An antibody Fv against a DUF1499 domain-containing protein

The surface covered by the binder is polar and rich in charge. It takes in a loop bearing a glutamine and two aspartates, the neighbouring strands with their arginines and a glutamate, a lysine on a second loop, and the amino terminus. It belongs to a DUF1499 domain-containing protein from Alphaproteobacteria, of which the sequence shown may be one domain. All structures here are predictions, and every outcome comes from scoring their interfaces rather than from measurement.

Target sequence: MDFKTFKLTRKPNQFLIAPEGHCQNATPHAAPKTYSVDAQKLEDTFADVALAEPRVTRKQADDGQREFVQRSALMRFPDTITFEAMDLGDGSSTFAIYSRSKVGHSDLGVNRKRIESWLKKLDAALT

Starting antibody Fv: VH: EVQLQQSGAELVKPGASVKLSCTASGFTFTDDKMHWVKQRPEQGLEWIGRIDPFDGYTKYDPKFQGKATITADTSSNTAYLQLSSLTSEDTAVYYCAREGAALYWGQGTTLTVSS VL: DIVLTQSQKFMSTSVGDRVSVTCKASQNINSDLAWYQQKPGQSPKALIYSASKRASGVPDRFTGSGSGTDFTLTISNVQSEDLAEYFCQQDYTAPMTFGGGTKLEIK

Antibody residues are labelled HC (heavy chain) or LC (light chain) and numbered sequentially along each chain, not by an antibody convention. At the start, HC E99, HC R50, LC D91 and LC M96 surround target Q60. Salt bridges join HC D31 to target R71, HC K33 to target E67, HC R50 to target D62, and LC D32 and LC D91 to target R58. Each candidate is made from the current lead, initially this design, and compared with it.

(1) HC E99N, in CDR-H3, is predicted to bind more tightly. Like the glutamate, the asparagine lies against target Q60 and hydrogen-bonds to its backbone, but it is shorter and uncharged. The pose shifts, and HC D31 trades its salt bridge with target R71 for one with target K102. A neutral amide may suit this place beside the target backbone, although the similar local contacts leave the cause uncertain. The candidate becomes the current lead.

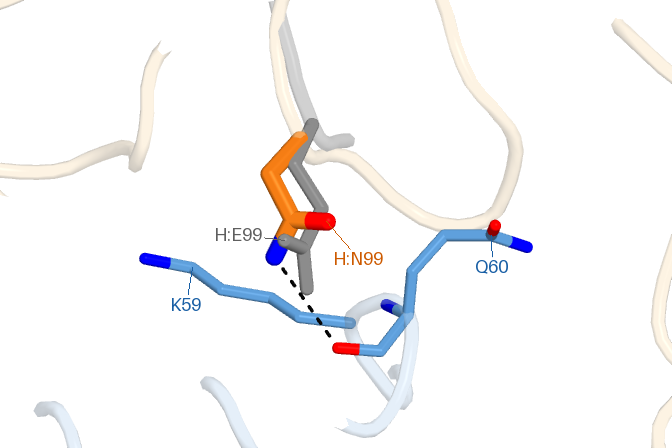
HC E99N near target K59 and Q60, with the old binder laid onto the new pose; in the close-ups the old side chain is gray, the new one orange and target residues blue. These views use one predicted model apiece and draw its polar contacts as dashes; a bond that most other predictions lack is treated as absent in the text.

(2) With HC N99D, the modelled interaction gets weaker. Aspartate has nearly the shape of asparagine, yet the pose moves and both contacts with target Q60 disappear, leaving a backbone hydrogen bond to target K59. Both acids at this position rank below the amide, which suggests that it prefers a neutral group able to donate a hydrogen bond. HC N99 stays.

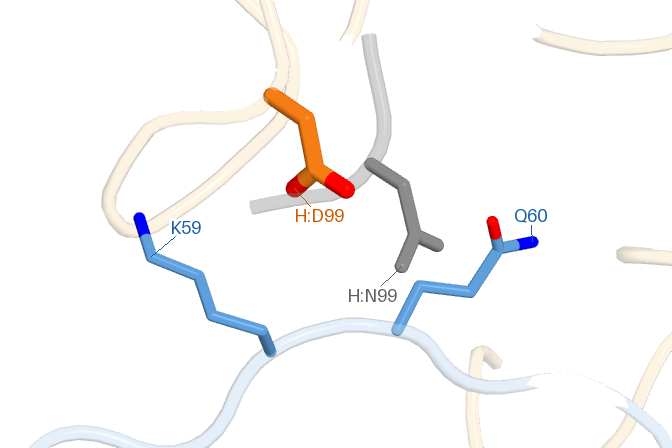
HC N99D with target K59 and Q60.

(3) HC D32S/R50Y ranks far lower. In the current lead, HC D32 of CDR-H1 forms a salt bridge with target K59, and HC R50 of CDR-H2 forms one with target D62. The candidate cannot be placed reliably on the target, so its contacts are unknown. Removing two complementary charges is a plausible cause, but their shares cannot be separated. Neither mutation is kept.

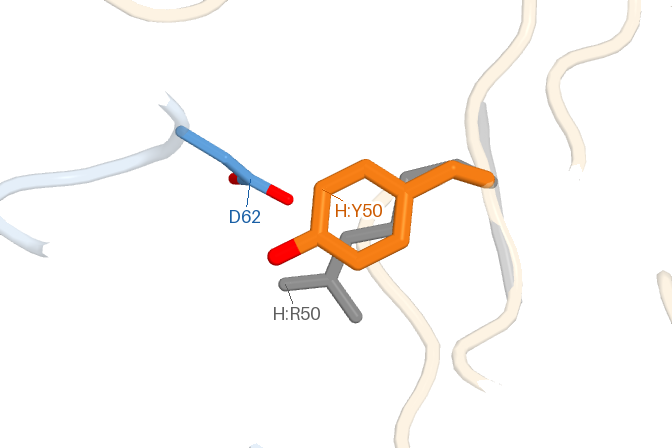
HC R50Y near target D62, with the candidate laid onto the earlier design's pose.

(4) The CDR-H1 pair HC D31A/K33H is predicted to be very harmful. The alanine touches target P78 but cannot keep the aspartate's salt bridge with target K102. The histidine rests against target K59 and hydrogen-bonds to the backbone of target Q60, whereas the lysine paired with target D62. As the pose shifts, HC D32 also loses its bridge to target K59. The new contacts apparently fail to repay three lost ion pairs, and the lead is unchanged.

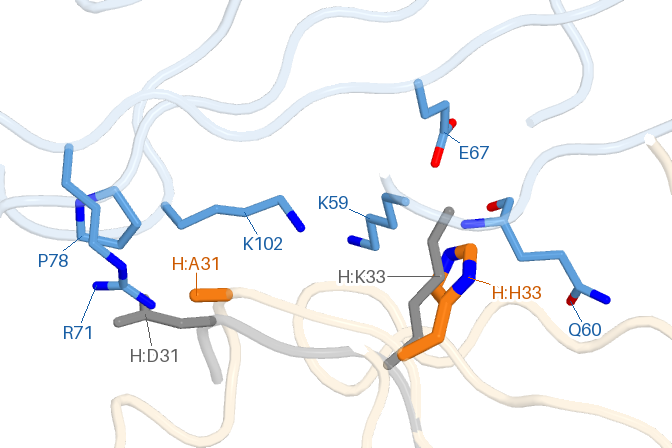
HC D31A/K33H with target K59, Q60, E67, R71, P78 and K102, the old binder laid onto the new pose.

(5) HC F54W, in CDR-H2, is inferior by the score. The phenylalanine lies against target F6 in the current lead, while the larger indole settles against target K102. HC D31 no longer packs against that lysine, and HC D55 loses a hydrogen bond to the backbone of target D2. The bigger ring may disturb its neighbours, and HC F54 is retained.

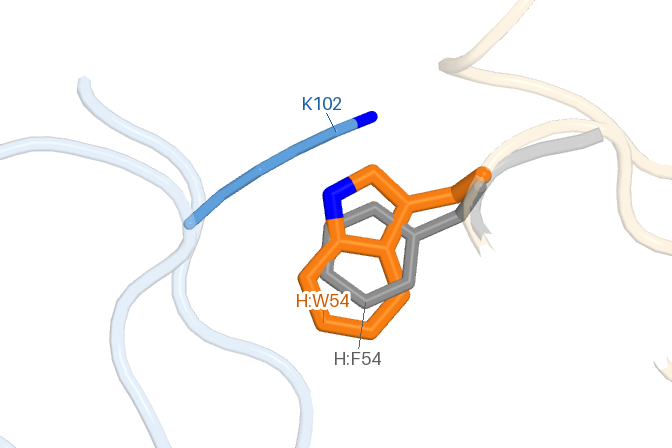
HC F54W with target K102, the old binder laid onto the new pose.

(6) HC D55G is predicted to be harmless, though no improvement. This CDR-H2 aspartate touches target M1 and bonds to the backbone of target D2, whereas glycine makes no lasting contact. Elsewhere, HC R50 gains a salt bridge with target D63, and HC D52 is no longer close to the like-charged target E67. Either the lost contacts matter little or these changes offset them. The lead keeps its aspartate.

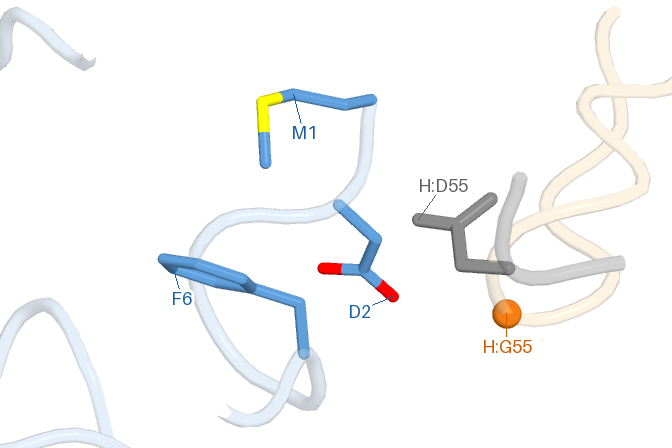
HC D55G with target M1, D2 and F6.

(7) The CDR-H3 mutation HC G100D is predicted to bind much more weakly. The glycine makes a main-chain hydrogen bond with the backbone of target Q60. Aspartate replaces this with a salt bridge to target K59, while HC D31 loses its contacts with target K59 and K102. Glycine probably permits a close backbone approach that a side chain hinders, and the new ion pair does not compensate. HC G100 stays.

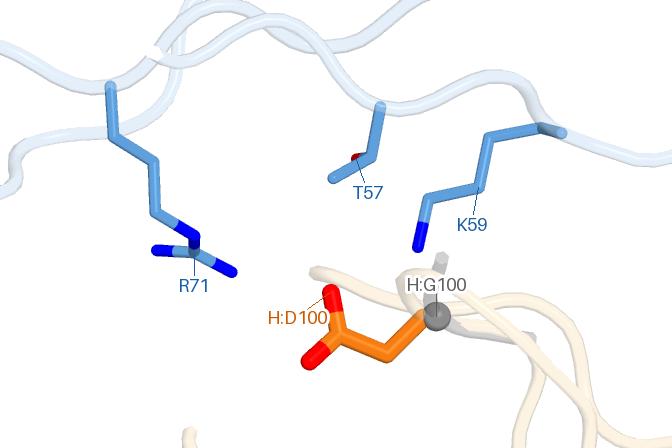
HC G100D with target T57, K59 and R71, the old binder laid onto the new pose.

(8) HC D31W, in CDR-H1, ranks higher. In place of the aspartate's salt bridge with target K102, the tryptophan spreads across target F77, P78 and V103 and makes a backbone hydrogen bond with K102. The pose shifts, and HC D52 takes over the pairing with that lysine, although HC D32 and HC K33 lose their bridges to target K59 and D62. Covering a nonpolar patch on this largely polar surface is the likely benefit. This is now the current lead.

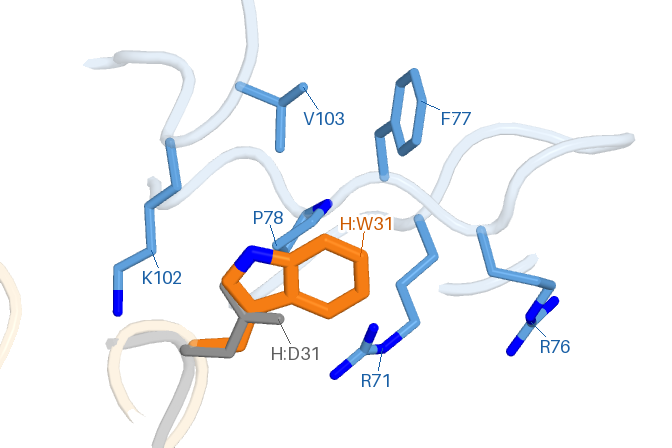
HC D31W with target R71, R76, F77, P78, K102 and V103, the old binder laid onto the new pose.

(9) The modelled interaction gets stronger with HC K33D/LC A94G. The charge reversal switches partners: the lysine paired with target E67, and the aspartate pairs with target K59. In CDR-L3, the alanine's main-chain bond to target A61 gives way to a backbone hydrogen bond from the glycine to target D63. HC W47 and HC R50 also gain packing against target Q60, so the central loop may be better seated. Neither mutation can be credited alone, and both are carried forward.

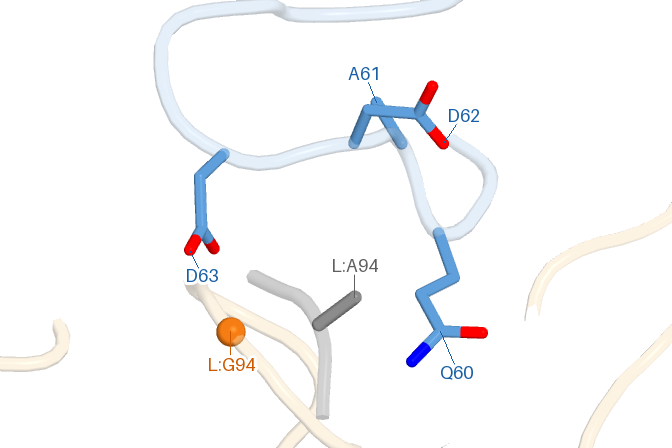
LC A94G with target Q60, A61, D62 and D63.

(10) HC D33N/D52L is far inferior by the score. These aspartates, in CDR-H1 and CDR-H2, pair with target K59 and K102 respectively, and neither replacement is charged. The prediction yields no trustworthy arrangement of the complex. The result fits a need for acids opposite these lysines, without showing which matters more. Both aspartates remain.

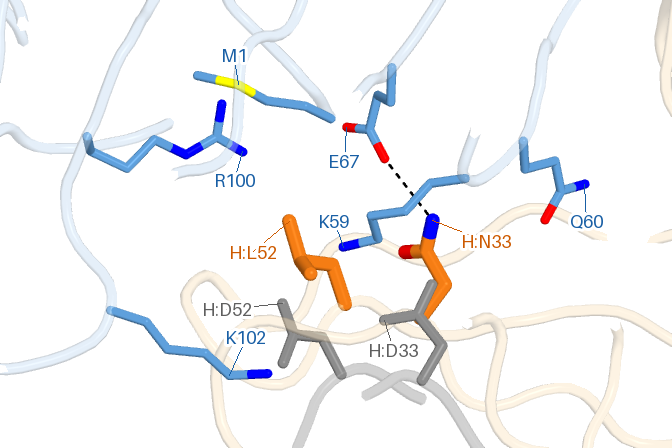
HC D33N/D52L with target M1, K59, Q60, E67, R100 and K102.

(11) HC A101R, in CDR-H3, leaves the ranking about level. The alanine has no persistent contact with the target, and the arginine only grazes target T57, while HC H35 gains contact with target Q60. The long side chain seems to be tolerated without finding a useful partner. It is not adopted.

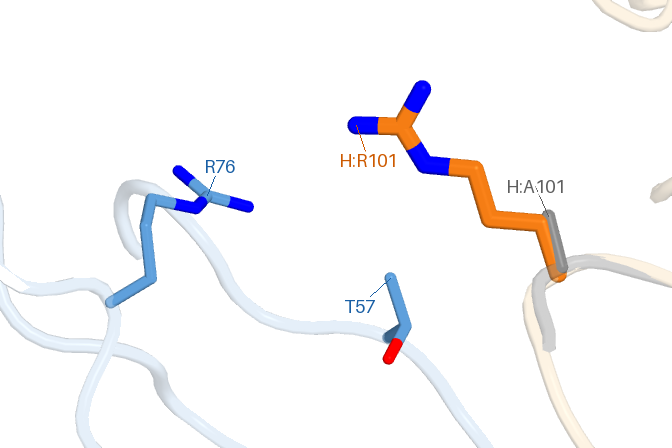
HC A101R with target T57 and R76.

(12) HC D33F is predicted to be severely harmful. It removes the carboxylate that pairs with target K59, and no dependable binding mode emerges. As a single mutation, it shows that the predicted complex is sensitive to this position. Lost charge, added bulk or both could be responsible, since lysine served here in earlier leads and an acid is therefore not the only workable choice. HC D33 is retained.

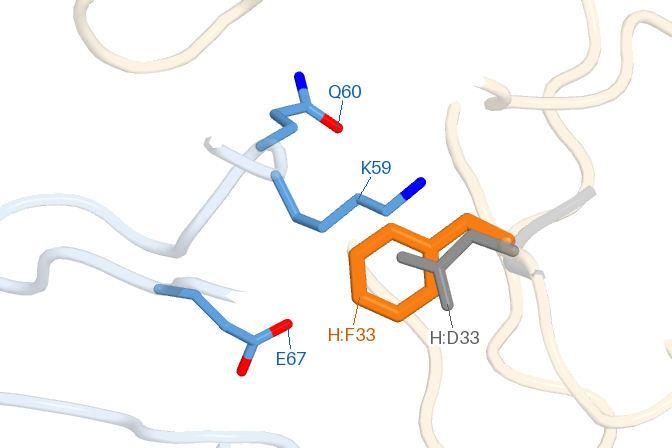
HC D33F with target K59, Q60 and E67.

(13) HC D32E/LC D91E is superior by the score. Each acid grows by one methylene group. HC D32, which pairs with target R71 in the current lead, keeps that bridge as glutamate. In CDR-L3, LC D91 had a salt bridge and a backbone hydrogen bond with target R58 and lay against target Q60, but the glutamate merely brushes R58. HC H35 gains contact with target Q60, yet the contacts do not readily explain the improvement. The pair enters the current lead together.

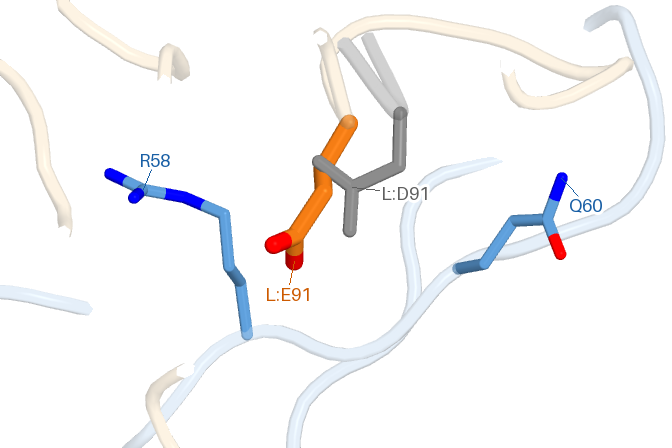
LC D91E with target R58 and Q60.

(14) HC D52T/LC G94Y is predicted to bind far more weakly. Threonine gives up the salt bridge with target K102 and scarcely reaches it. The glycine, by now only skimming target Q60 to D63, becomes a tyrosine that presses against Q60 and A61 and hydrogen-bonds to their backbones. Meanwhile HC H35 and HC W47 lose contact with target Q60, and HC R50 comes near the like-charged target K59. The lost bridge, crowding of the loop or both may be to blame, and the pair is discarded.

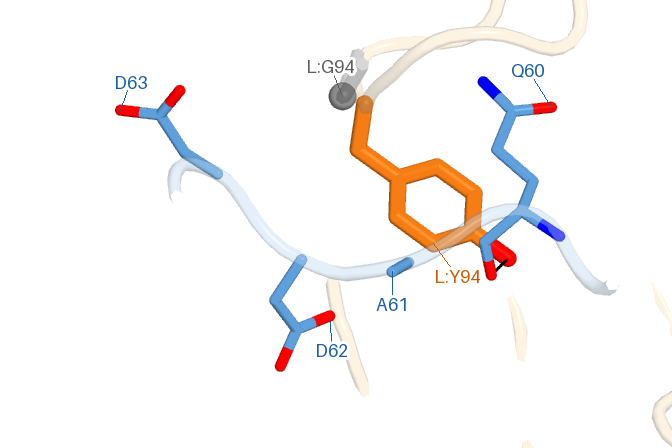
LC G94Y with target Q60, A61, D62 and D63.

(15) With HC D33E/R50Y, the modelled interaction gets much weaker. The glutamate preserves both the bridge to target K59 and the unfavourable closeness to target E67. Tyrosine only rests against target Q60, whereas arginine hydrogen-bonded to it, touched target A61 and paired with target D62. HC Y57 and LC T93 also lose contacts with target D62 and D63. Suspicion falls on HC R50Y, which also appears in candidate 3, but it is never tested alone. The lead stands.

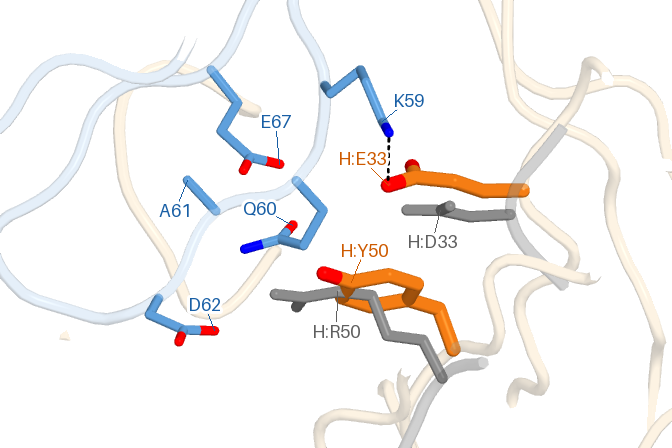
HC D33E/R50Y with target K59, Q60, A61, D62 and E67.

(16) HC W31V ranks much lower. Valine reaches only target P78, abandoning target F77 and V103, and the backbone hydrogen bonds from HC positions 30 and 31 to target K102 are lost. Being nonpolar is evidently not enough, and the side chain probably has to be broad enough to span the patch. The tryptophan is kept.

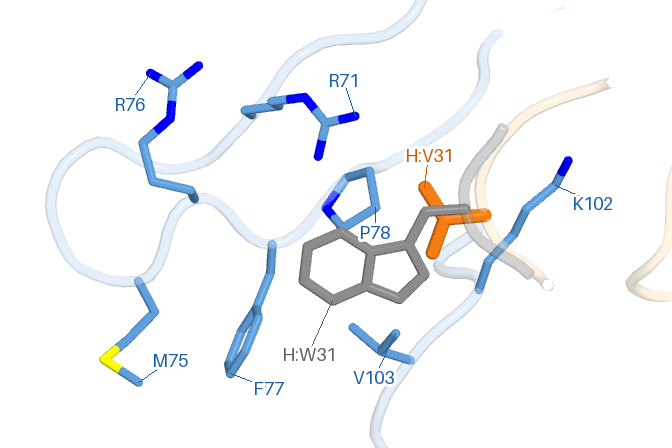
HC W31V with target R71, M75, R76, F77, P78, K102 and V103.

The best design overall is candidate 13, which carries HC D31W/D32E/K33D/E99N and LC D91E/A94G. It ranks far higher than the starting design, and its interface is predicted with confidence.

Final antibody Fv: VH: EVQLQQSGAELVKPGASVKLSCTASGFTFTWEDMHWVKQRPEQGLEWIGRIDPFDGYTKYDPKFQGKATITADTSSNTAYLQLSSLTSEDTAVYYCARNGAALYWGQGTTLTVSS VL: DIVLTQSQKFMSTSVGDRVSVTCKASQNINSDLAWYQQKPGQSPKALIYSASKRASGVPDRFTGSGSGTDFTLTISNVQSEDLAEYFCQQEYTGPMTFGGGTKLEIK

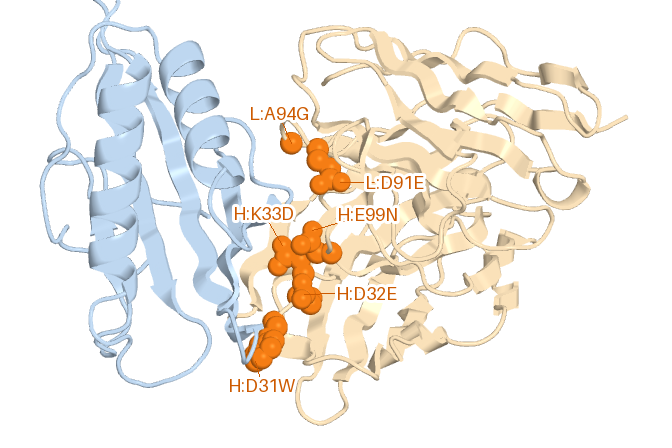
The whole final complex, with the target pale blue, the binder pale orange and the side chains that differ from the start as orange spheres.

For this target, the predictions favor a large aromatic side chain at HC 31 to cover target F77, P78 and V103, with short-range support from backbone hydrogen bonds to target K102. They also favor charges matched to their partners: acids at HC 32, 33 and 52 opposite target R71, K59 and K102, and arginine at HC 50 opposite target D62, although much of this evidence comes from paired mutations. Around target Q60, which is enclosed by HC H35, W47 and R50 and LC M96, they favor a neutral amide at HC 99 and glycine at HC 100, with a small residue at LC 94 as a more tentative preference. LC D32 at target R58, LC Y92 at target Q40, D44 and R66, and HC Y57 at target M1 and D62 also carry the modelled interface, but are never varied. HC 55 and 101 tolerate the substitutions tried. The changes to avoid are a small side chain at HC 31, phenylalanine at HC 33, tryptophan at HC 54, acids at HC 99 or 100, and the removal of several salt bridges at once.